A phenylalanine, exposed on a helix beside a pair of glutamates, marked one end of the site on this bacterial four-helix bundle protein. Further aromatic and acidic side chains lay nearby, with a basic cluster at the other end.

Target: MISYQINKSATSQAGNYRAACRTRSGAEFISKISIVVEEADETCFWLEMLFEAQLIDVETFQKLFKESEELLSIFSTARKNAKLNK

Starting antibody Fv, VH and VL: VH: EVQLVQSGAEVKKPGESLKISCRGSGYYFLSYWIGWVRQMPGKGLEWMGIIKPDDSDIRYSPSFQGQVTISADKSINTAYLQWSSLKASDTAMYYCARGKYDYVYDNLYFDYWGQGTLVTVSS VL: DIQMTQSPSSLSASVGDRVTITCRASQSDDLELNWYQQKPGKTPKLLIYATDKLQSGVPSRFSGSGSGTDFTLTISSLQPEDFATYYCQQFDDDFRLSFGQGTKVEIK

Folding the sequences together gives this model.
């Protein structure tokens, strides 16, 4: 159930990342990737909320949060690099 | 409830060593930074440095590089600030604070603060 | 390193006044600022993060704005509990940060 929601969010992020990669300008890419960054950040937020509410244990939280934060870092870095090149 | 509990006040003499602590609870310690902030009597806030306990990534303010050592023990959710040889000018209040890095805005801010540790260094 | 110049260094105001505090960064046009309140003898408290986002539990009379190098904290109607020192804080790409020197808000 929780894994299903995280996997669904990761699939949405991947789809939105592909859409950002098909953009024709740096400004359009930055706009699209910003949506992906916000979605990835929301996933991390929900994981923290579940952990604080004691709905997932620490081992499950650590695994899912590490993976989610790694994706967030990748998307944030892509946006940062695009901003430097515009 | 997020809490940062610092070690108690210290009265020391110049030349002595000191290590003060900051223990975090009520949150996942490894996903946040811990910052150290000095406030000299009657003065403003001065950032000293930050640490990410997960991988011991440490960033010092240029003013404090080489003057203090920041460390953490992630097995007990505790960060440390350490001097090898105190000076009278080290007399101040020292705060630890939880640093949240925000990937959306590329920003780091201190959302929870410890109660402070007063360090007095006098002859 | 980005230096923050906060102004004024102190001000006197009455309950009900609109108070504006500014911070100026020495560089950067993609900067976000955070604002803190410190009451006498107390620990600092986060008010505003990311320039204009209100921290949970902070009264709506506090607001932040700005962009580029110029940033503002506004208290729309000063209350007795708002007499304190206010600090801005920046964060740069090297994971380094600094505070402004502070603005003391005193009762008139």
């Amino acid at each position: 159930m929780i894994s299903y929601q995280i996997n669904k969010s990761a699939t949405s992020q991947a789809g939105n990342y592909r859409a950002a990669c098909r953009t024709r300008s740096g400004a359009e890419f930055i706009s699209k990737i910003s949506i992906v960054v916000e979605e990835a950040d929301e996933t991390c937020f929900w994981l923290e909320m579940l952990f604080e509410a004691q709905l997932i244990d620490v081992e499950t939280f650590q695994k899912l949060f590490k993976e989610s934060e790694e994706l967030l870092s990748i998307f944030s870095t892509a946006r940062k690099n695009a901003k430097l090149n515009k | 409830e997020v809490q940062l509990v610092q070690s108690g006040a210290e009265v020391k003499k110049p030349g002595e060593s000191l290590k003060i602590s900051c223990r975090g609870s009520g949150y996942y310690f490894l996903s946040y930074w811990i910052g150290w902030v000095r406030q000299m009597p009657g003065k403003g806030l001065e950032w000293m440095g930050i640490i990410k306990p997960d991988d011991s990534d440490i960033r010092y303010s240029p003013s404090f590089q080489g003057q203090v050592t920041i460390s953490a023990d992630k097995s007990i959710n505790t960060a440390y600030l350490q001097w090898s040889s105190l000076k009278a000018s080290d007399t101040a209040m020292y705060y630890c604070a939880r640093g949240k890095y925000d990937y959306v805005y590329d920003n780091l801010y201190f959302d929870y603060w410890g109660q402070g540790t007063l360090v007095t260094v006098s002859s | 390193d980005i230096q923050m110049t906060q102004s004024p260094s102190s001000l006197s105001a009455s309950v009900g006044d609109r108070v504006t505090i500014t911070c100026r960064a020495s560089q950067s046009d993609d900067l976000e600022l955070n604002w803190y309140q410190q009451k006498p003898g107390k620990t600092p408290k986060l008010l505003i993060y990311a320039t204009d986002k209100l921290q949970s539990g902070v009264p709506s009379r506090f607001s932040g704005s700005g962009s580029g190098t110029d940033f503002t904290l506004t208290i729309s109607s000063l209350q007795p509990e708002d007499f304190a020192t206010y600090y801005c804080q920046q964060f740069d790409d090297d994971f380094r940060l600094s505070f402004g020197q502070g603005t003391k808000v005193e009762i008139k």

All structures and binding outcomes here were computed, and none was measured. Numbering is sequential along each chain. Antibody residues carry the label VH or VL, and unlabelled residues belong to the target.

At the start, VH Tyr28 in CDR-H1 lay against Phe61 and Gln62, while VH Tyr103 in CDR-H3 lay along the helix from Glu69 to Arg79. Each round altered the template, the best design up to that point.

## Round 1: VH 30 and 32, VL 51

Glycine in place of VH Leu30, phenylalanine in place of VH Tyr32 and aspartate in place of VL Thr51 gave a better predicted binder, which became the template. Without its hydroxyl, VH 32 traded a hydrogen bond to Glu48 for packing against that residue, and VH Tyr28 reached Val58. The other two positions made no steady contact, although their share in the gain could not be separated.

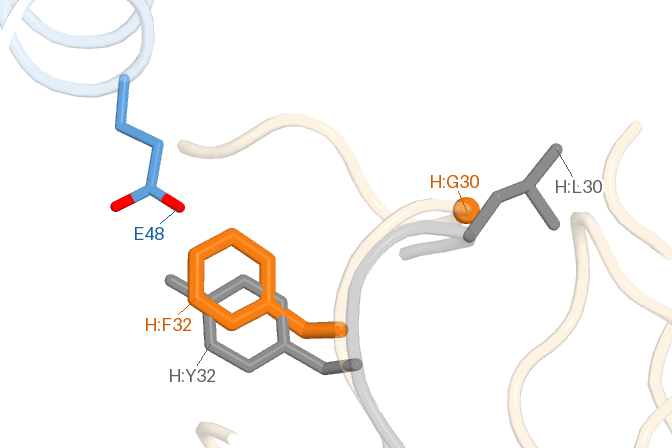
VH Tyr32 to phenylalanine and VH Leu30 to glycine are shown near Glu48, with old side chains gray, new ones orange and target residues blue. Dashes in these pictures mark polar contacts in a single prediction; the text counts only contacts that most of the models share.

## Round 2: VH 27, 105 and 106

With valine in place of VH Tyr27, asparagine in place of VH Tyr105 and glutamate in place of VH Asp106, the design ranked better, and all three were carried forward. The longer acid at VH 106 formed its salt bridge with Arg79 instead of Lys80, and VH Phe32 gained packing on Phe65. VH Val27 only grazed Phe51, and VH 105 stayed clear of the target.

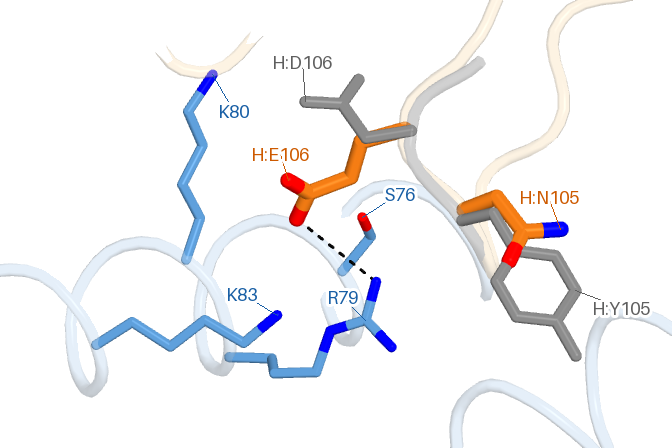
VH Asp106 to glutamate and VH Tyr105 to asparagine appear with Ser76, Arg79, Lys80 and Lys83.

## Round 3: VL 97

Isoleucine in place of VL Leu97 left the ranking about the same and was not kept. Neither isomer at this CDR-L3 position steadily touched the target.

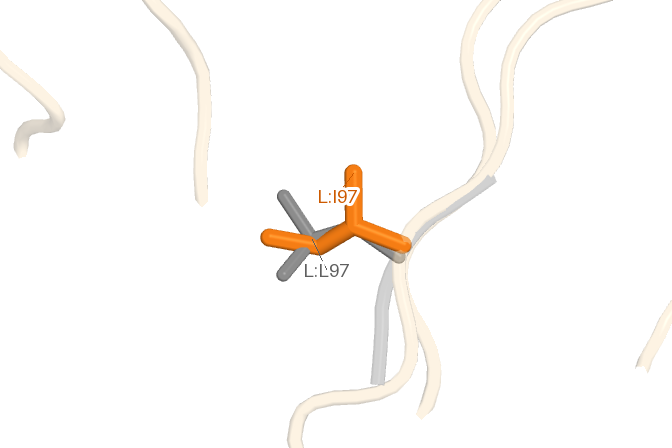
VL Leu97 to isoleucine is shown, with no target residue near enough to draw.

## Round 4: VH 32

Leucine in place of VH Phe32 was predicted to bind worse. The ring had packed against Glu48, Phe61 and Phe65, whereas leucine merely brushed Glu48. Hydrophobicity alone was evidently insufficient, and the reach and flat face of the ring probably mattered.

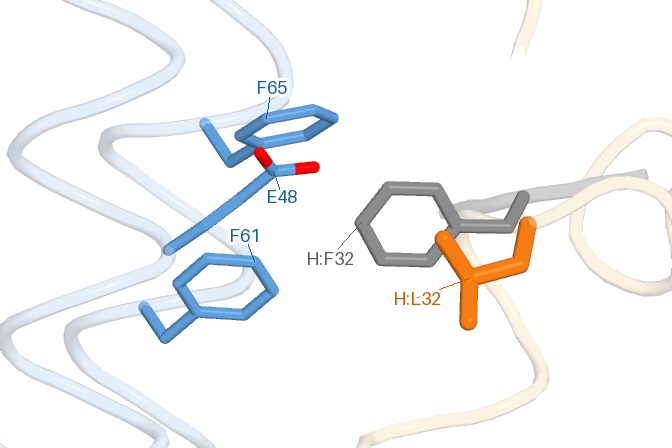
VH Phe32 to leucine is shown with Glu48, Phe61 and Phe65.

## Round 5: VH 31 and 32, VL 93

Histidine in place of VH Ser31, methionine in place of VH Phe32 and glutamate in place of VL Asp93 made a poorer predicted binder. The histidine hydrogen-bonded to Glu48 and packed on Phe61 and Phe65, but the methionine held no steady contact. VL 93 exchanged its salt bridge with Lys80 for packing and a backbone hydrogen bond, and VH Lys100 lost its bridge to Glu48. The new contacts apparently did not cover these losses.

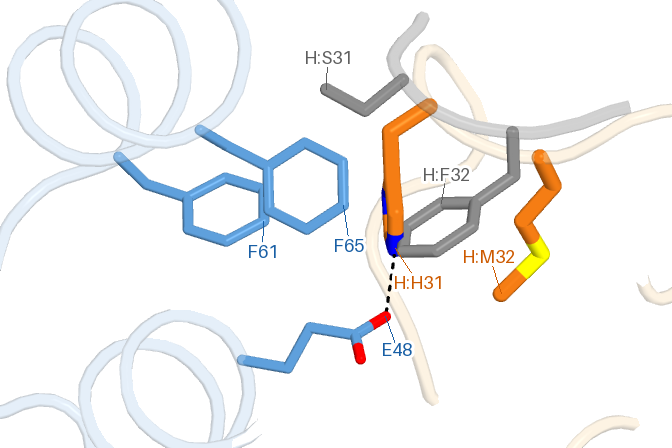
VH Ser31 to histidine and VH Phe32 to methionine appear beside Glu48, Phe61 and Phe65.

## Round 6: VH 27, 32 and 106

Tyrosine in place of both VH Val27 and VH Phe32, with aspartate in place of VH Glu106, restored three starting residues and ranked worse. VH Tyr32 regained its hydrogen bond to Glu48 but left Phe61 and Phe65, and the salt bridge from VH Lys100 to Glu48 disappeared. VH Asp106 returned to Lys80. The hydroxyl may have drawn the ring away from its aromatic partners.

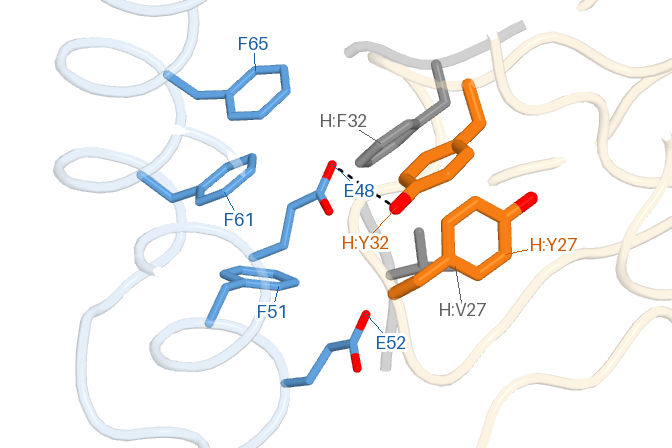
VH Phe32 and VH Val27, each changed to tyrosine, are shown with Glu48, Phe51, Glu52, Phe61 and Phe65.

## Round 7: VH 26, 27 and 28

Leucine in place of both VH Gly26 and VH Val27, with phenylalanine in place of VH Tyr28, was predicted to bind far worse. The tyrosine had packed on Phe51, Val58, Phe61 and Gln62 and hydrogen-bonded to Gln62, but phenylalanine retained only Phe61. Although VH Leu27 took over Phe51 and Val58, VH Phe32 slipped off Glu48 and Phe65. Either the missing hydroxyl or the bulkier neighbours could have unsettled the loop.

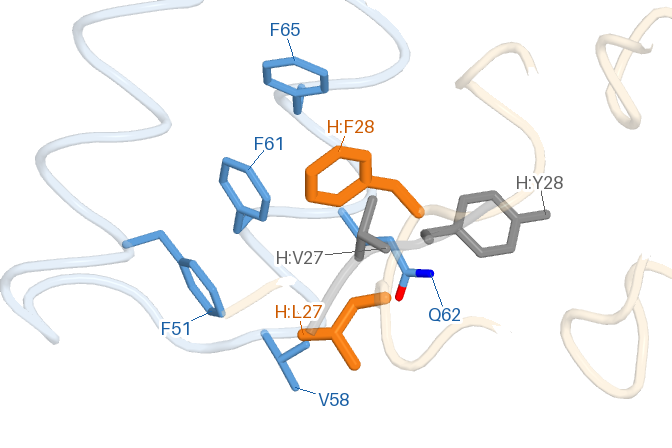
VH Tyr28 to phenylalanine and VH Val27 to leucine appear with Phe51, Val58, Phe61, Gln62 and Phe65, the old binder laid onto the new pose.

## Round 8: VH 27 and 32, VL 32

Tyrosine in place of each of VH Val27, VH Phe32 and VL Glu32 was computed to be unfavorable. VH Tyr32 again bonded to Glu48 and left the two phenylalanines, VH Tyr28 lost Val58, and VL Tyr32 found no partner. Since VH Glu106 was retained this time, suspicion fell on the VH tyrosines shared with round 6.

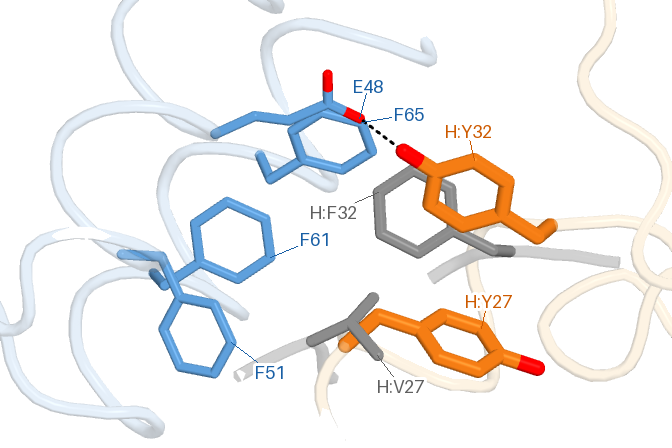
Tyrosines replacing VH Phe32 and VH Val27 are shown near Glu48, Phe51, Phe61 and Phe65.

## Round 9: VH 108

Phenylalanine in place of VH Leu108 was predicted to bind better and entered the template. Neither side chain at this CDR-H3 position made steady contact with the target. Elsewhere, VH Arg98 gained a salt bridge to Glu48, and VH Glu1 and VH Val2 gained backbone hydrogen bonds to Glu52. The effect was presumably indirect, perhaps through altered packing within the antibody.

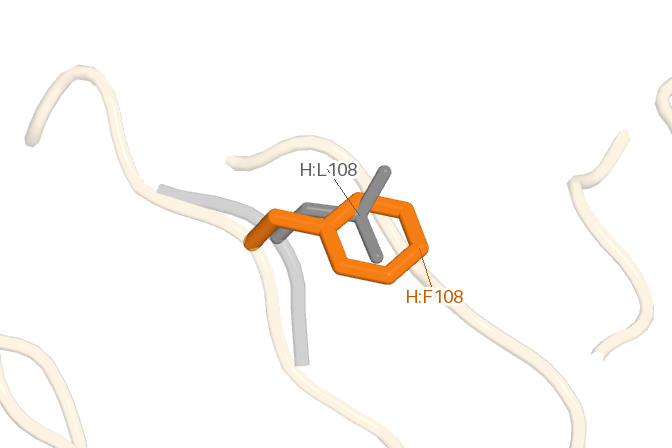
VH Leu108 to phenylalanine is shown, with the target too distant to draw.

## Round 10: VH 26 and 105, VL 93

Histidine in place of VH Gly26, tyrosine in place of VH Asn105 and serine in place of VL Asp93 ranked about level, so the template stood. The histidine packed on Glu52 and Gln54 and hydrogen-bonded to the Glu52 backbone, while the serine gave up the salt bridge to Lys80. Gain and loss may have cancelled, with VH 105 still out of contact.

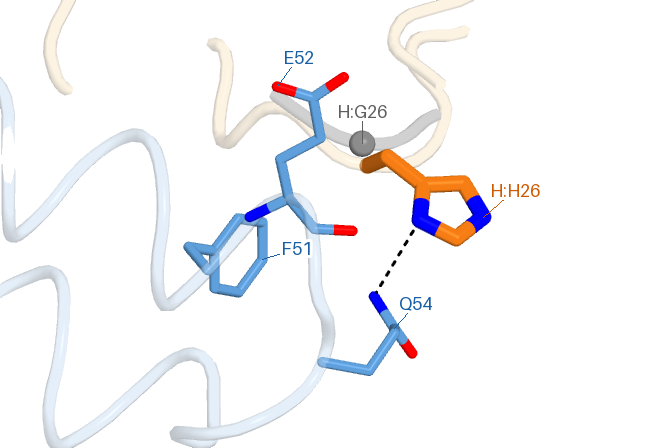
VH Gly26 to histidine appears with Phe51, Glu52 and Gln54.

## Round 11: VH 27, 32 and 106

Glutamate in place of VH Val27, tyrosine in place of VH Phe32 and methionine in place of VH Glu106 ranked far worse. Each had a plausible cost. VH Glu27 brought negative charge close to Glu52, VH Tyr32 left Phe61 and Phe65, and the neutral methionine lost the salt bridges that the template made with Arg79 and Lys83. The VH amino terminus also released Glu52.

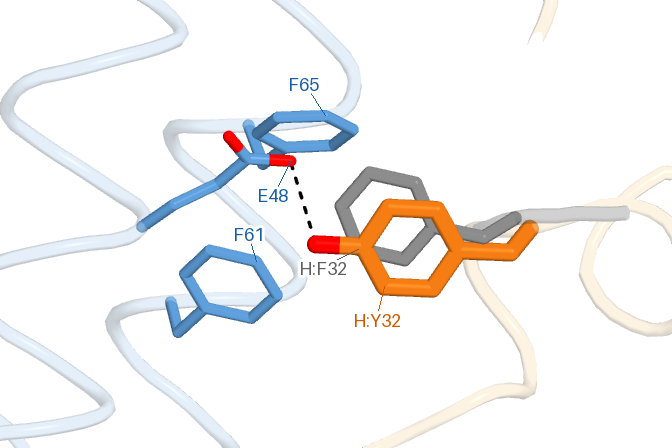
VH Phe32 to tyrosine is shown with Glu48, Phe61 and Phe65.

## Round 12: VH 28, 100 and 106

Arginine in place of VH Tyr28, tyrosine in place of VH Lys100 and histidine in place of VH Glu106 produced a far poorer predicted binder. The substitutions removed a well-packed ring and the side chains bridging to Glu48, Arg79 and Lys83. The variant could not be placed reliably on the target, so its new contacts were unknown.

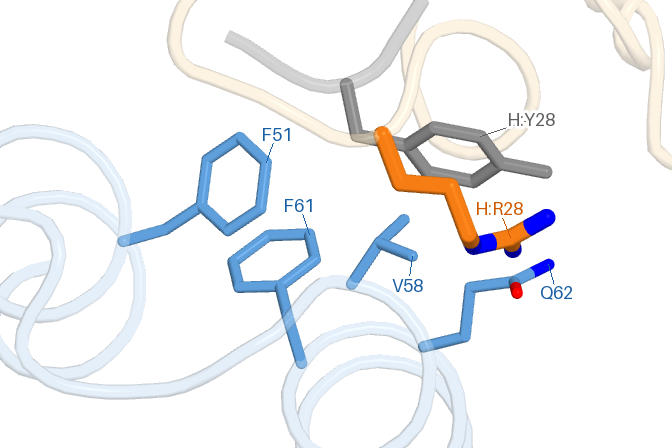
VH Tyr28 to arginine appears with Phe51, Val58, Phe61 and Gln62, the variant laid onto the earlier design's pose.

## Round 13: VH 54

Arginine in place of VH Asp54, in CDR-H2, made no clear difference to predicted binding and was set aside. The aspartate had only skimmed Gln62, whereas arginine packed on Lys66 and formed a salt bridge with Glu69. These added contacts did not explain the level outcome.

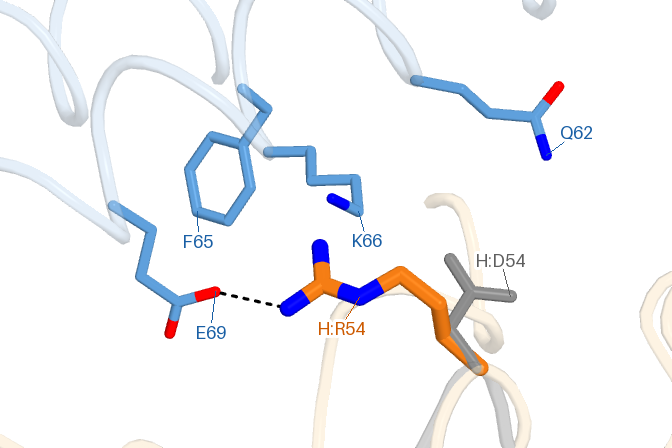
VH Asp54 to arginine is shown among Gln62, Phe65, Lys66 and Glu69.

## Round 14: VH 28, 31 and 32

Methionine in place of both VH Tyr28 and VH Phe32, with tryptophan in place of VH Ser31, was computed to be highly unfavorable. The pose shifted. VH Met28 touched only Phe61 and Phe65, VH Met32 had no steady partner, and the amino terminus left Glu52. The tryptophan spread over Gln62, Phe65 and Lys66, but seemingly could not replace the two lost rings.

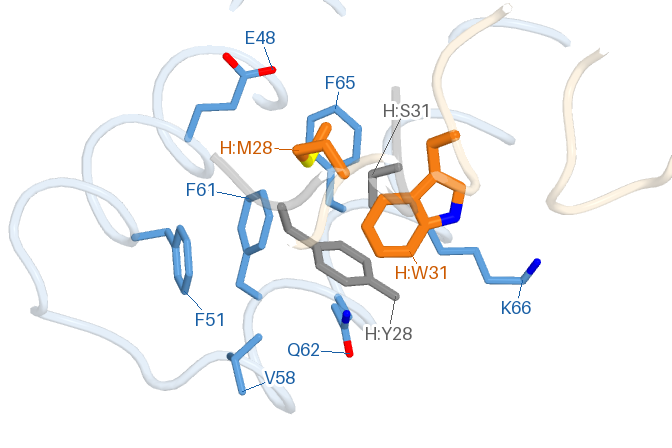
VH Tyr28 to methionine and VH Ser31 to tryptophan appear with Glu48, Phe51, Val58, Phe61, Gln62, Phe65 and Lys66.

## Round 15: VH 28

Glutamine in place of VH Tyr28 ranked far worse. It hydrogen-bonded to Glu48 and still touched Phe61, but lost Phe51, Val58 and Gln62, and the amino terminus again left Glu52. This lone substitution isolated the importance of the tyrosine, whose ring probably covered a nonpolar patch that a flexible amide could not.

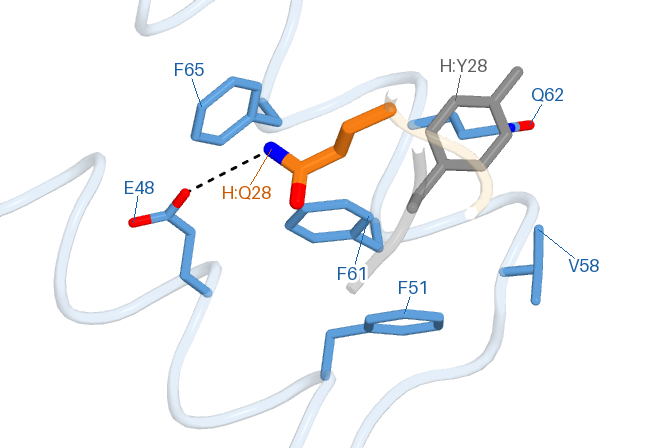
VH Tyr28 to glutamine is shown with Glu48, Phe51, Val58, Phe61, Gln62 and Phe65.

## Round 16: VH 26, 27 and 103

With histidine in place of VH Gly26, tyrosine in place of VH Val27 and isoleucine in place of VH Tyr103, the design was predicted to bind far worse. Isoleucine kept Leu72, Ser76 and the backbone hydrogen bond to Arg79, but reached neither Glu69 nor Ser73. The new CDR-H1 residues scarcely met the target, and the amino-terminal contacts vanished. The shorter side chain at VH 103 was a likely contributor, though it was not tested alone.

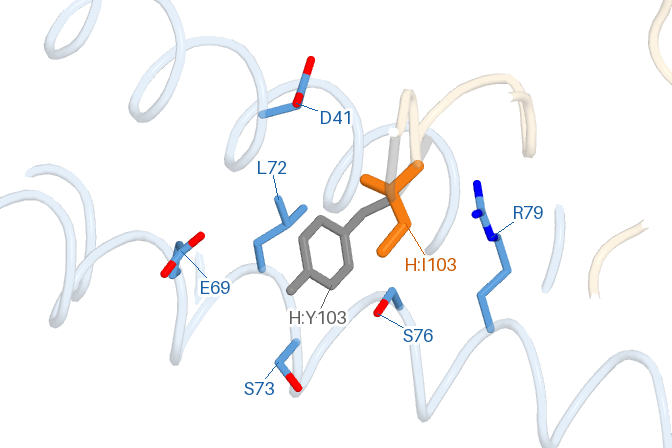
VH Tyr103 to isoleucine appears with Asp41, Glu69, Leu72, Ser73, Ser76 and Arg79.

## Round 17: VH 26, 31 and 98

Alanine in place of VH Gly26, threonine in place of VH Ser31 and asparagine in place of VH Arg98 gave a far poorer predicted binder. Threonine preserved the packing on Phe65, but asparagine lost the salt bridge to Glu48. VH Ala26 now made a backbone hydrogen bond to Gln62, VH Tyr28 bonded to Glu52, and the amino terminus let go, suggesting that CDR-H1 had been repositioned.

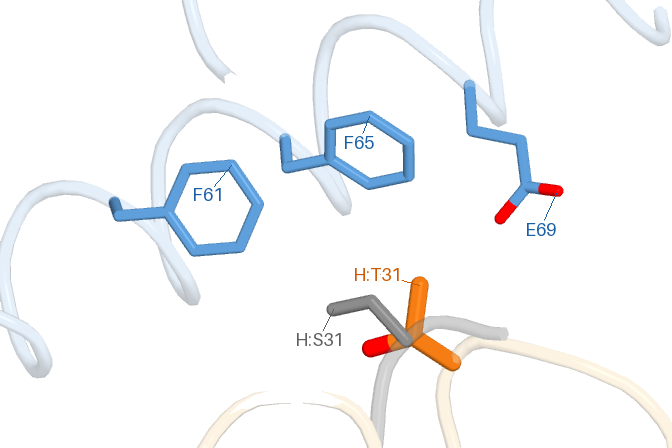
VH Ser31 to threonine is shown with Phe61, Phe65 and Glu69.

## The resulting design

The round 9 template was the best overall, ranking far better than the start and with a confidently predicted interface. It carried VH Val27, Gly30, Phe32, Asn105, Glu106 and Phe108, together with VL Asp51.

Final sequence: VH: EVQLVQSGAEVKKPGESLKISCRGSGVYFGSFWIGWVRQMPGKGLEWMGIIKPDDSDIRYSPSFQGQVTISADKSINTAYLQWSSLKASDTAMYYCARGKYDYVNENFYFDYWGQGTLVTVSS VL: DIQMTQSPSSLSASVGDRVTITCRASQSDDLELNWYQQKPGKTPKLLIYADDKLQSGVPSRFSGSGSGTDFTLTISSLQPEDFATYYCQQFDDDFRLSFGQGTKVEIK

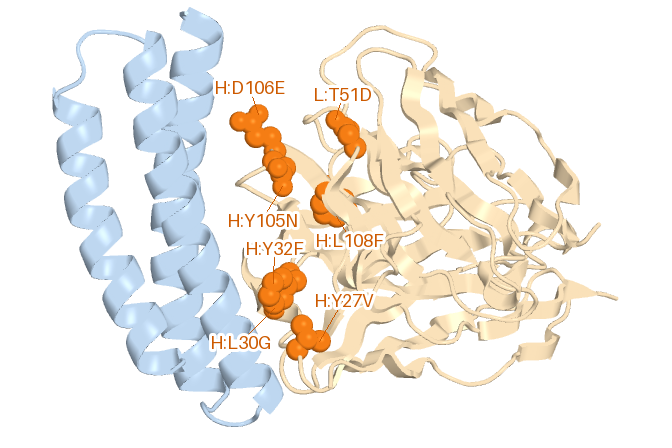
The final complex shows the target in pale blue, the binder in pale orange and side chains differing from the start as orange spheres.

## What the target asked of a binder

The predictions favored aromatic rings at the core of the interface: tyrosine at VH 28 over Phe51, Val58, Phe61 and Gln62, phenylalanine at VH 32 against Glu48, Phe61 and Phe65, and tyrosine at VH 103 along the helix from Glu69. Behind the interface, phenylalanine was preferred to leucine at VH 108.

Complementary charges surrounded these rings. VH Arg98 and VH Lys100 met Glu48, VH Lys52 met Glu69, VH Glu106 met Arg79 and Lys83, and VL Asp93 met Lys80, although the last was dispensable in one combination.

The predictions argued against flexible or aliphatic replacements for the rings. Less directly, because other substitutions came with them, they disfavored tyrosine at VH 32, an acid at VH 27 beside Glu52, and loss of charge at VH 98 or 106. New peripheral contacts did not compensate when the central packing was given up.